# Redesigning a nanobody against a peptide chain release factor domain

A glutamate with methionines for neighbors lies at the heart of this site, an acidic and mostly helical surface on a peptide chain release factor domain-containing protein from Bacillales. The target sequence may be just one domain of that protein, and the binder is a nanobody.

Target sequence: MKTMLDRLKSIEERYEKLNEYLSDPEVVNDPTKLREYSKEQSDIQETVEVYRQYRAAYDQLNDAKAMLEEKLDAEMRDMVKEEISELTEETERLEDELKILLIPKDPNDNKNVIVEVRGAAGGEEAALFCRKPLPHVQSLC

Starting nanobody: QVQLQESGGGLVQPGGSLRLSCAASGTIEDLYYVGWYRQAPGKERELVASITSRGRTLYAESVEGRFTISRDNVKNTLYLQMNSLKPEDTAMYYCRDYRSKSWGQGTQVTVSS

The predicted pose of the binder on its target:
Amino acid sequence: MKTMLDRLKSIEERYEKLNEYLSDPEVVNDPTKLREYSKEQSDIQETVEVYRQYRAAYDQLNDAKAMLEEKLDAEMRDMVKEEISELTEETERLEDELKILLIPKDPNDNKNVIVEVRGAAGGEEAALFCRKPLPHVQSLC
Amino acid sequence: QVQLQESGGGLVQPGGSLRLSCAASGTIEDLYYVGWYRQAPGKERELVASITSRGRTLYAESVEGRFTISRDNVKNTLYLQMNSLKPEDTAMYYCRDYRSKSWGQGTQVTVSS
């Protein structure tokens, strides 16, 4: 969980940096940079949105738990307990969603399987090997 | 310290409506756990409505369906919309911030013919 949170913080920082770049006239007036930064921003936007929801829900959960350490009337105590139950379920759901969103669109999806070919008639050939893509991965060779 | 100031009370006929406001100031981040209480002469202060950080609401049975609690955390303000008012709703209404344990000074609501 700590390592996942560090990755998510870095992704959010990158998202904010991309927002700055996409407002820069030098970038906006450069079709290649504009396209590249816009694509990167779009690729991580859902992760950032879900991370922000998770962070808010986690903070609310901690606040709700802290309220139970206070003297509360019975009606508010019951309501805080119900909120803790809901926030626990929500933080778990968001955590699971973030784990899925953080599965890389696998750098190895961009690699093809490389096949070495050797001639039986006494020649040798150097061949480029490409690894075949796995499910949900992109290949490049 | 959080400071709470209620407003919007007054005299209204039975069946009428009022909207109470509670403005929060001081060292306040958000109105996460807040509510409305009321106290009629000779009675104990009672819960009217509460709202949590996630928007879960709780109403006293005597006001459910007639009153609506809401909040605007951009303005740090808590509201109570009171419809179909009855004479038994006559009381001093107080805003409560549970986290700071702060009370407002109250706003009088009087429902009379």

All structures and outcomes here come from computation, and none from measurement. Residues are numbered sequentially along each chain, without an antibody numbering scheme.

At the start, the nanobody's Tyr33, Thr52, Ser53 and the backbone of Arg54 hydrogen-bond to that glutamate, the target's Glu83. The binder's Arg54 and Arg56 pair with nearby glutamates, while its Tyr33, Leu58 and Tyr98 cover a methionine-rich patch. Each design is compared with the parent sequence, meaning the best one so far.

## Y32H and S53T

With Y32H in CDR1 and S53T in CDR2, the design is a better predicted binder and becomes the parent sequence. His32, like the tyrosine, only grazes the target's Asp63. Thr53 stays against the target's Gln60 but lacks the serine's hydrogen bond to Glu83. That bond appears dispensable, though the contacts do not explain the gain.

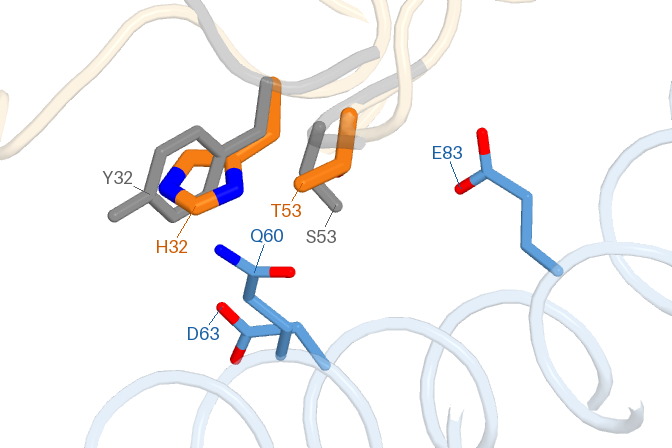
Y32H and S53T near the target's Gln60, Asp63 and Glu83, with old side chains gray, new ones orange and target residues blue. Throughout, dashed lines are the polar contacts of just the one model drawn; the text counts only contacts that most of the models share.

## Y33N and Y98N

Together, Y33N in CDR1 and Y98N in CDR3 are predicted to impair binding. In the parent, Tyr33 lies against the target's Ala64, Met67 and Val80 while bonding to Glu83, and Tyr98 covers Met67 and Met76. The design cannot be placed reliably, perhaps because small, polar asparagines leave this nonpolar patch exposed.

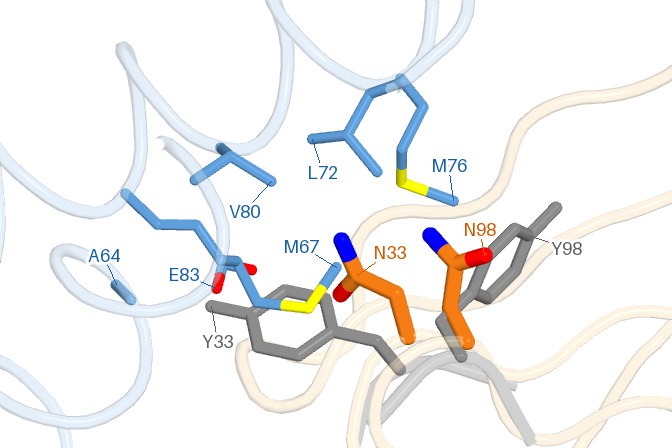
Y33N and Y98N laid onto the parent's pose, near the target's Met67, Met76, Val80 and Glu83.

## R56K and Y98F

Combining R56K in CDR2 with Y98F gives a poorer predicted binder. The binder's Arg56 rests on Met79 and forms salt bridges with Glu82, Glu83 and Glu86. Lysine keeps the charge but lacks the broad guanidinium group that can span several carboxylates, while phenylalanine removes only a hydroxyl. With no dependable model of the complex, either could be responsible.

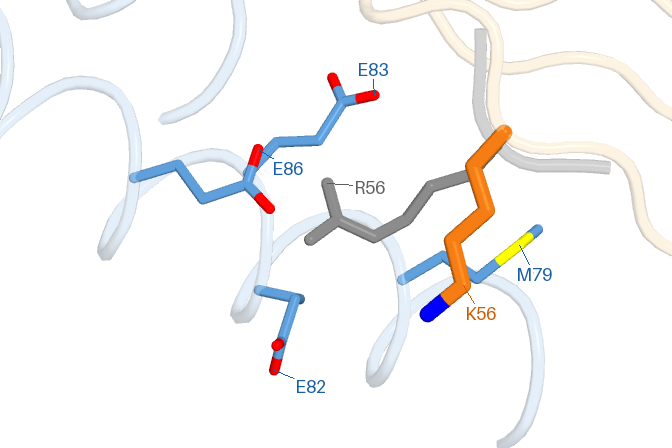
R56K laid onto the parent's pose, beside the target's Met79, Glu82, Glu83 and Glu86.

## Y33K and L58H

Y33K, paired with L58H in CDR2, is predicted to be severely damaging. Besides removing the Tyr33 ring, the design replaces a leucine that lies against the target's Glu75 and Met79. Its position on the target is uncertain, but charged or polar groups plausibly make poor covers for methionines, even on an acidic surface.

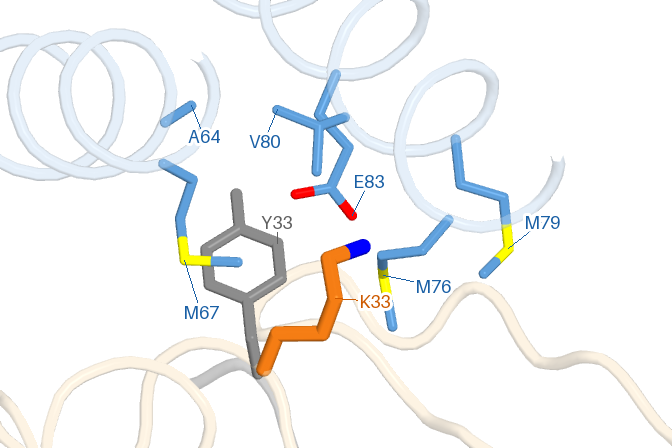
Y33K laid onto the parent's pose, among the target's Ala64, Met67, Val80 and Glu83.

## S50G and R54Y

The CDR2 changes S50G and R54Y are predicted to impair binding. Position 50 only brushes the target's Met76 and Met79, before and after. Tyr54 retains the backbone bond to Glu83 and the contact with Leu87, but loses arginine's hydrogen bond to Gln60 and salt bridges with Glu86 and Glu90.

The binder's Arg56 also leaves Glu83, although its framework Tyr37 gains a hydrogen bond to Asp73. Lost charge pairing is a likely cost, but the glycine may contribute.

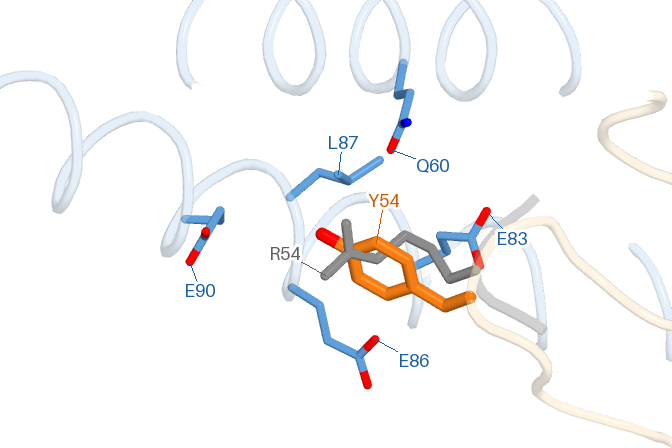
R54Y beside the target's Gln60, Glu83, Glu86, Leu87 and Glu90.

## Y33L and T53P

The design carrying Y33L and T53P is a much poorer predicted binder, and no trustworthy pose emerges. Leucine is nonpolar but cannot reproduce Tyr33's hydrogen bond to the target's Glu83. Proline, replacing the threonine next to Gln60, may also distort CDR2.

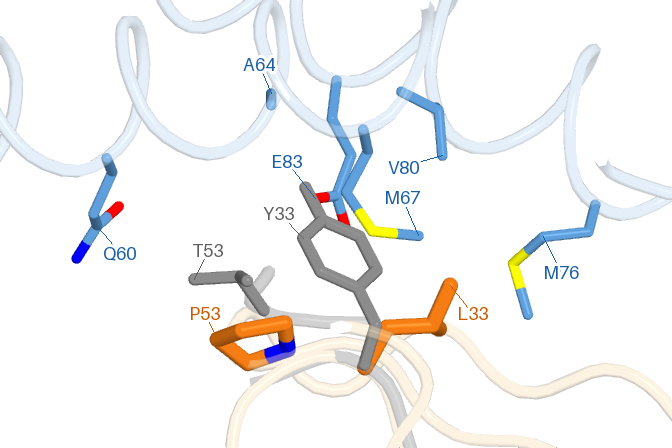
Y33L and T53P laid onto the parent's pose, near the target's Gln60, Met67 and Glu83.

## R54K

On its own, R54K is predicted to be tolerated, with no clear gain, so the parent keeps arginine. Lys54 preserves the backbone bond to the target's Glu83 and the salt bridge with Glu90, but gives up Gln60, Glu86 and Leu87. Set beside the Tyr54 design, this suggests that positive charge matters more here than arginine's exact shape.

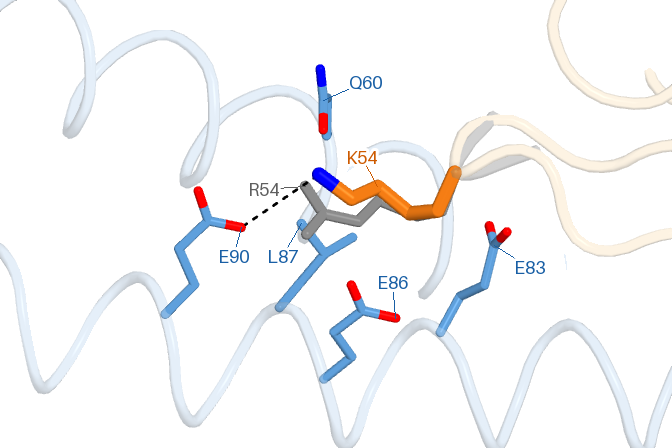
R54K near the target's Gln60, Glu83, Glu86, Leu87 and Glu90.

## T52N

The single CDR2 change T52N yields a poorer predicted binder. Thr52 fits against the target's Met79 and Glu83 and hydrogen-bonds to the latter. Asparagine can donate hydrogen bonds too, yet the complex is no longer modelled with confidence. The position probably needs threonine's compact shape and the placement of its hydroxyl.

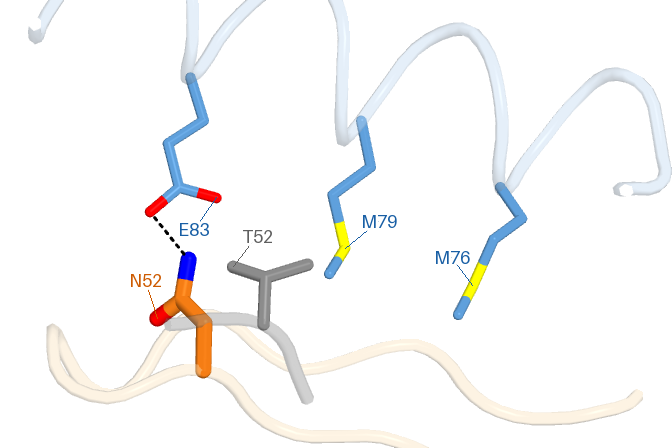
T52N beside the target's Met76, Met79 and Glu83.

## Y33V and R56E

Y33V with R56E is predicted to impair binding severely, and the resulting pose is unreliable. Valine lacks both the reach and the hydroxyl of Tyr33. Glu56 puts negative charge where arginine paired with the target's Glu82, Glu83 and Glu86, so repulsion is a reasonable suspect.

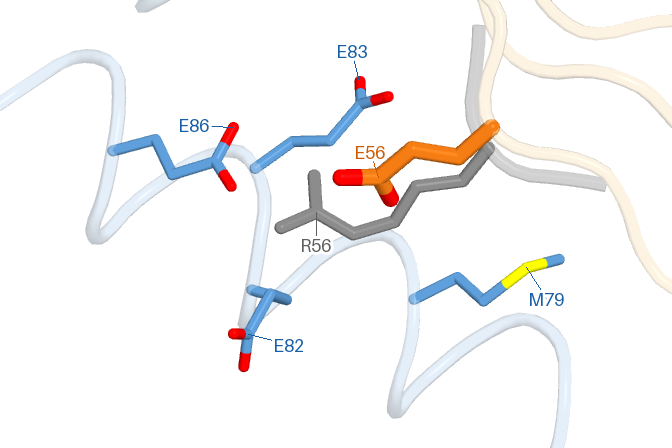
R56E laid onto the parent's pose, facing the target's Met79, Glu82, Glu83 and Glu86.

## Y33N and T53W

Y33N, this time with T53W, is predicted to be damaging. Asn33 still touches the target's Met67 but loses Ala64, Val80 and the bond to Glu83. Trp53 lies against Gln60, which loses its hydrogen bond from the binder's Arg54.

Elsewhere, the binder's His32 bonds to Asp63, Leu47 reaches Met76 and Arg99 pairs with Asp59. These additions apparently cannot offset the losses.

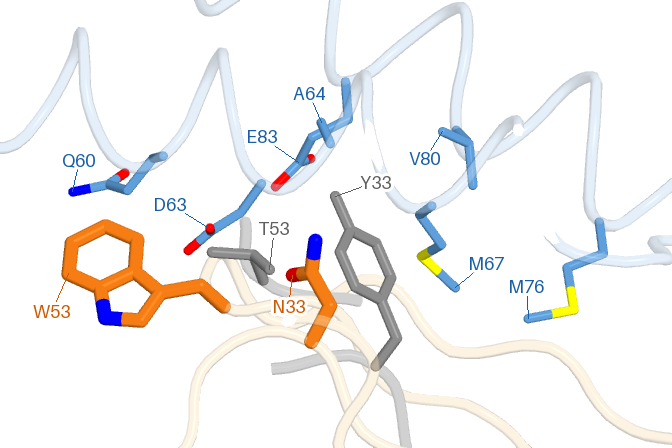
Y33N and T53W near the target's Gln60, Ala64, Met67, Val80 and Glu83.

## T57I

In CDR2, T57I is predicted to improve binding, and it joins the parent sequence. Both threonine and isoleucine make only marginal contact with the target's Met79. The benefit belongs to this change alone, but the contacts offer no reason for it.

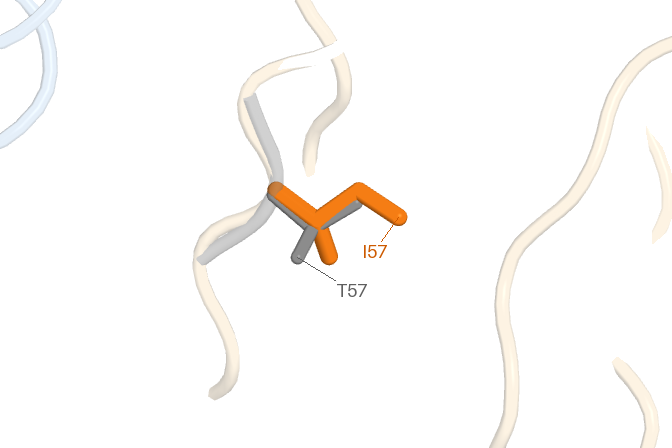
T57I, with no target residue close enough to be drawn.

## R54K and Y98R

When R54K is combined with Y98R, the design is a much poorer predicted binder. The nanobody shifts on the target. Lys54 keeps Leu87 and Glu90 but loses Gln60 and Glu83, and Arg98 keeps Met67 but not Met76. The binder's Tyr33 also leaves Val80, Thr52 leaves Met79, and Lys101 loses its salt bridge with Glu70.

Because R54K was tolerated in the previous parent, suspicion falls on Arg98 or on the combination.

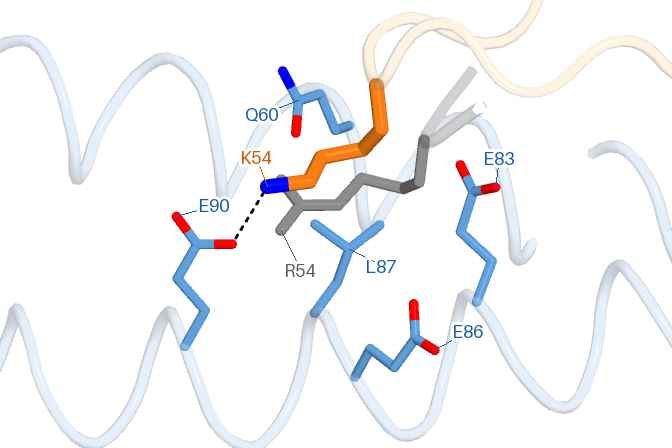
R54K near the target's Gln60, Glu83, Glu86, Leu87 and Glu90.

## R99P and S100R

The CDR3 changes R99P and S100R are predicted to be advantageous, and both are carried forward. Pro99 maintains arginine's contact with the target's Asp63 and Met67. The salt bridge with Asp63 passes to Arg100, where serine had no lasting contact. Proline may stiffen the loop while its neighbor supplies the charge.

The binder's His32 also settles against Asp59 and Gln60. The gain comes despite Glu29 approaching the like-charged Asp59, and despite the loss of the Tyr33–Val80, Thr52–Met79 and Arg54–Gln60 contacts between binder and target.

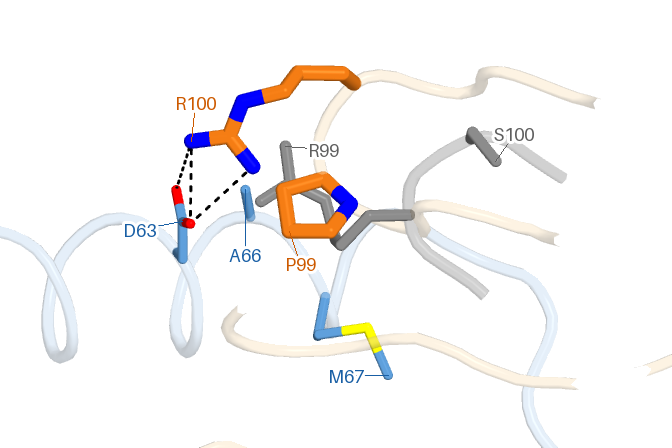
R99P and S100R beside the target's Asp63, Ala66 and Met67.

## I57M and L58I

I57M and L58I together leave predicted binding about the same, and neither is kept. Met57 remains on the fringe of the target's Met79, and Ile58 covers Glu75, Met76 and Met79 as leucine does. The binder's Tyr98 loses Met76 without evident cost. These CDR2 positions seem to accept some exchange among nonpolar side chains.

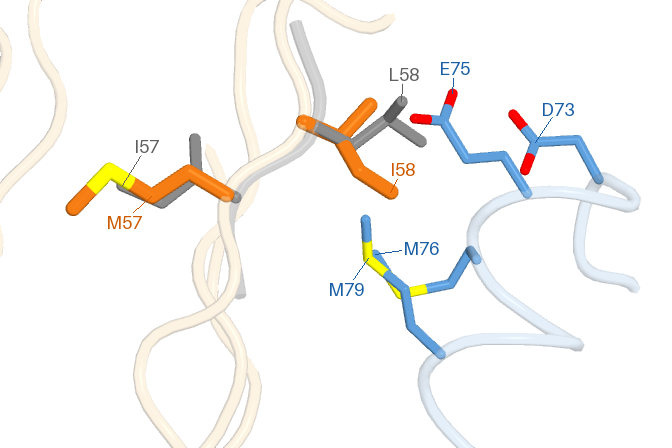
I57M and L58I near the target's Asp73, Glu75, Met76 and Met79.

## P99R and K101D

Reversing the proline with P99R while adding K101D in CDR3 is predicted to impair binding. Arg99 pairs with the target's Asp63 and touches Ala66 and Met67. Lys101 only skirts Glu70 in the parent, and Asp101 finds no stable partner.

The contacts lost when Pro99 and Arg100 arrived return, while the binder's His32 and Glu29 withdraw from Asp59. Losing proline's rigidity or placing an acid near an acidic surface could each explain the decline.

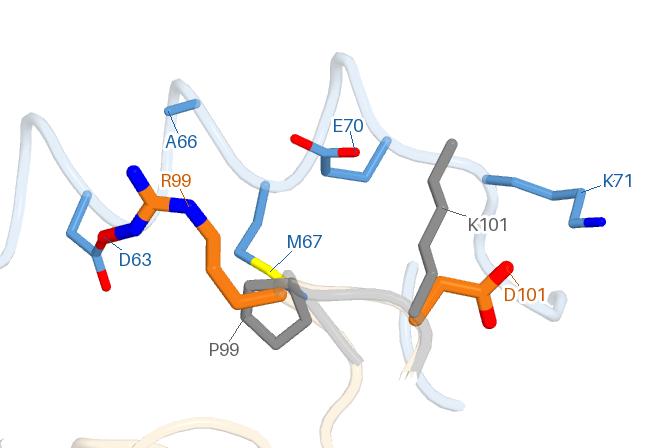
P99R and K101D, with the old binder laid onto the new pose, near the target's Asp63, Ala66, Met67 and Glu70.

## G55N and Y98D

G55N in CDR2 and Y98D produce a better predicted binder, which becomes the parent sequence. Asn55, like glycine, makes only glancing contact with the target's Glu83. Asp98 stays against Met67 but no longer reaches Met76. The contacts do not account for the improvement, and neither change can be credited alone. Still, an aromatic ring at position 98 is evidently not required in this background.

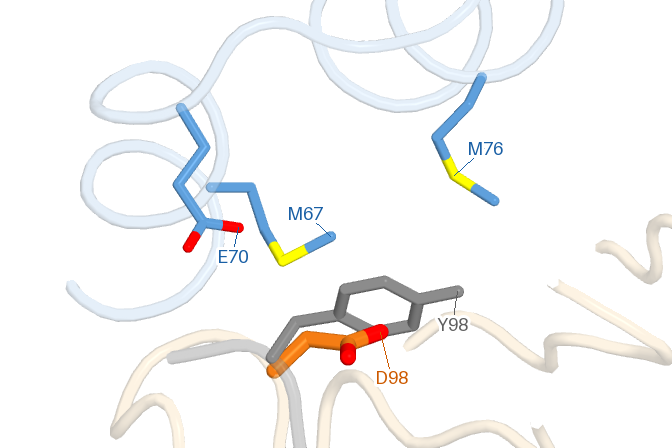
Y98D near the target's Met67, Glu70 and Met76.

## Y33F and I57Y

The pair Y33F and I57Y is predicted to be severely damaging. Phe33 lies against the target's Ala64, Met67, Val80 and Glu83, but loses contact with Asp63 and cannot hydrogen-bond to Glu83. Tyr57 stays peripheral to Met79, and the binder's Arg54 gains contact with Glu86. Since the ring remains well seated, the missing hydroxyl is the likeliest cause, although Tyr57 cannot be excluded.

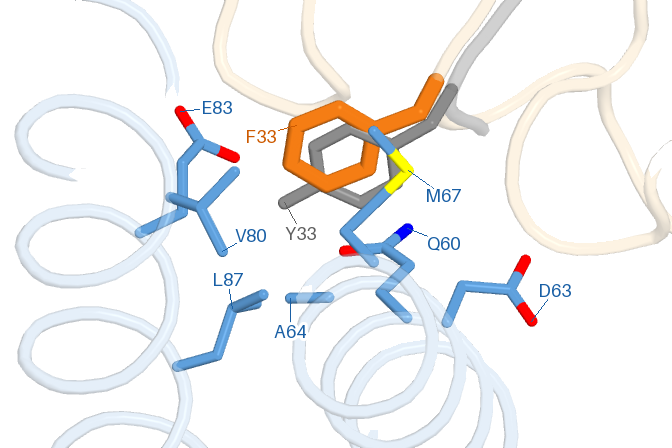
Y33F among the target's Asp63, Ala64, Met67, Val80 and Glu83.

## The resulting nanobody

The best design carries Y32H, S53T, G55N, T57I, Y98D, R99P and S100R. It is a much better predicted binder than the starting nanobody, with a confidently modelled interface.

Final sequence: QVQLQESGGGLVQPGGSLRLSCAASGTIEDLHYVGWYRQAPGKERELVASITTRNRILYAESVEGRFTISRDNVKNTLYLQMNSLKPEDTAMYYCRDDPRKSWGQGTQVTVSS

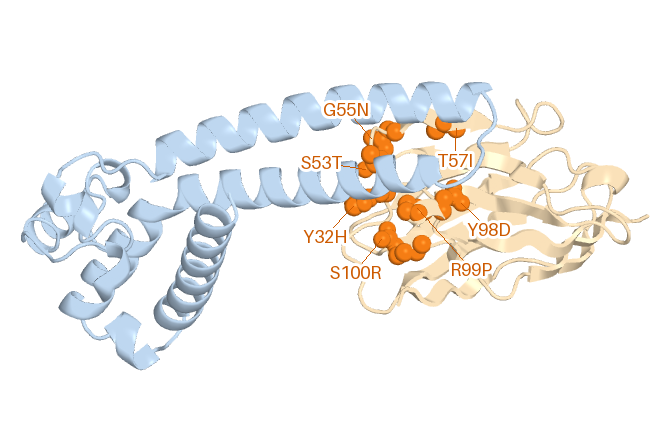
The final complex, with the target pale blue, the binder pale orange and side chains that differ from the start as orange spheres.

## What this target wants from a binder

The predictions favor hydroxyl groups directed at the target's Glu83 from the binder's Tyr33 and Thr52, with the tyrosine ring against Ala64 and Met67. Every design that replaces Tyr33 fares worse, though each includes another change. They also favor an aliphatic residue at binder position 58 over Met76 and Met79, and isoleucine over threonine at 57.

Around this core, the models favor positive charge. Arg56 serves the target's Glu82, Glu83 and Glu86, and arginine or lysine at 54 reaches Glu90. Arg100, following Pro99, pairs with Asp63, which also accepts a hydrogen bond from His32. In the final model, the binder's Arg96 and Lys101 pair with Glu70 and Glu69, respectively.

The predictions argue against asparagine at binder position 52 and, less directly, against removing the Tyr33 hydroxyl, making 58 polar, or losing positive charge at 54, 56 or 101. Charge should be judged position by position: at 98, beside the target's Met67, arginine appears in a much poorer predicted binder and aspartate in the best.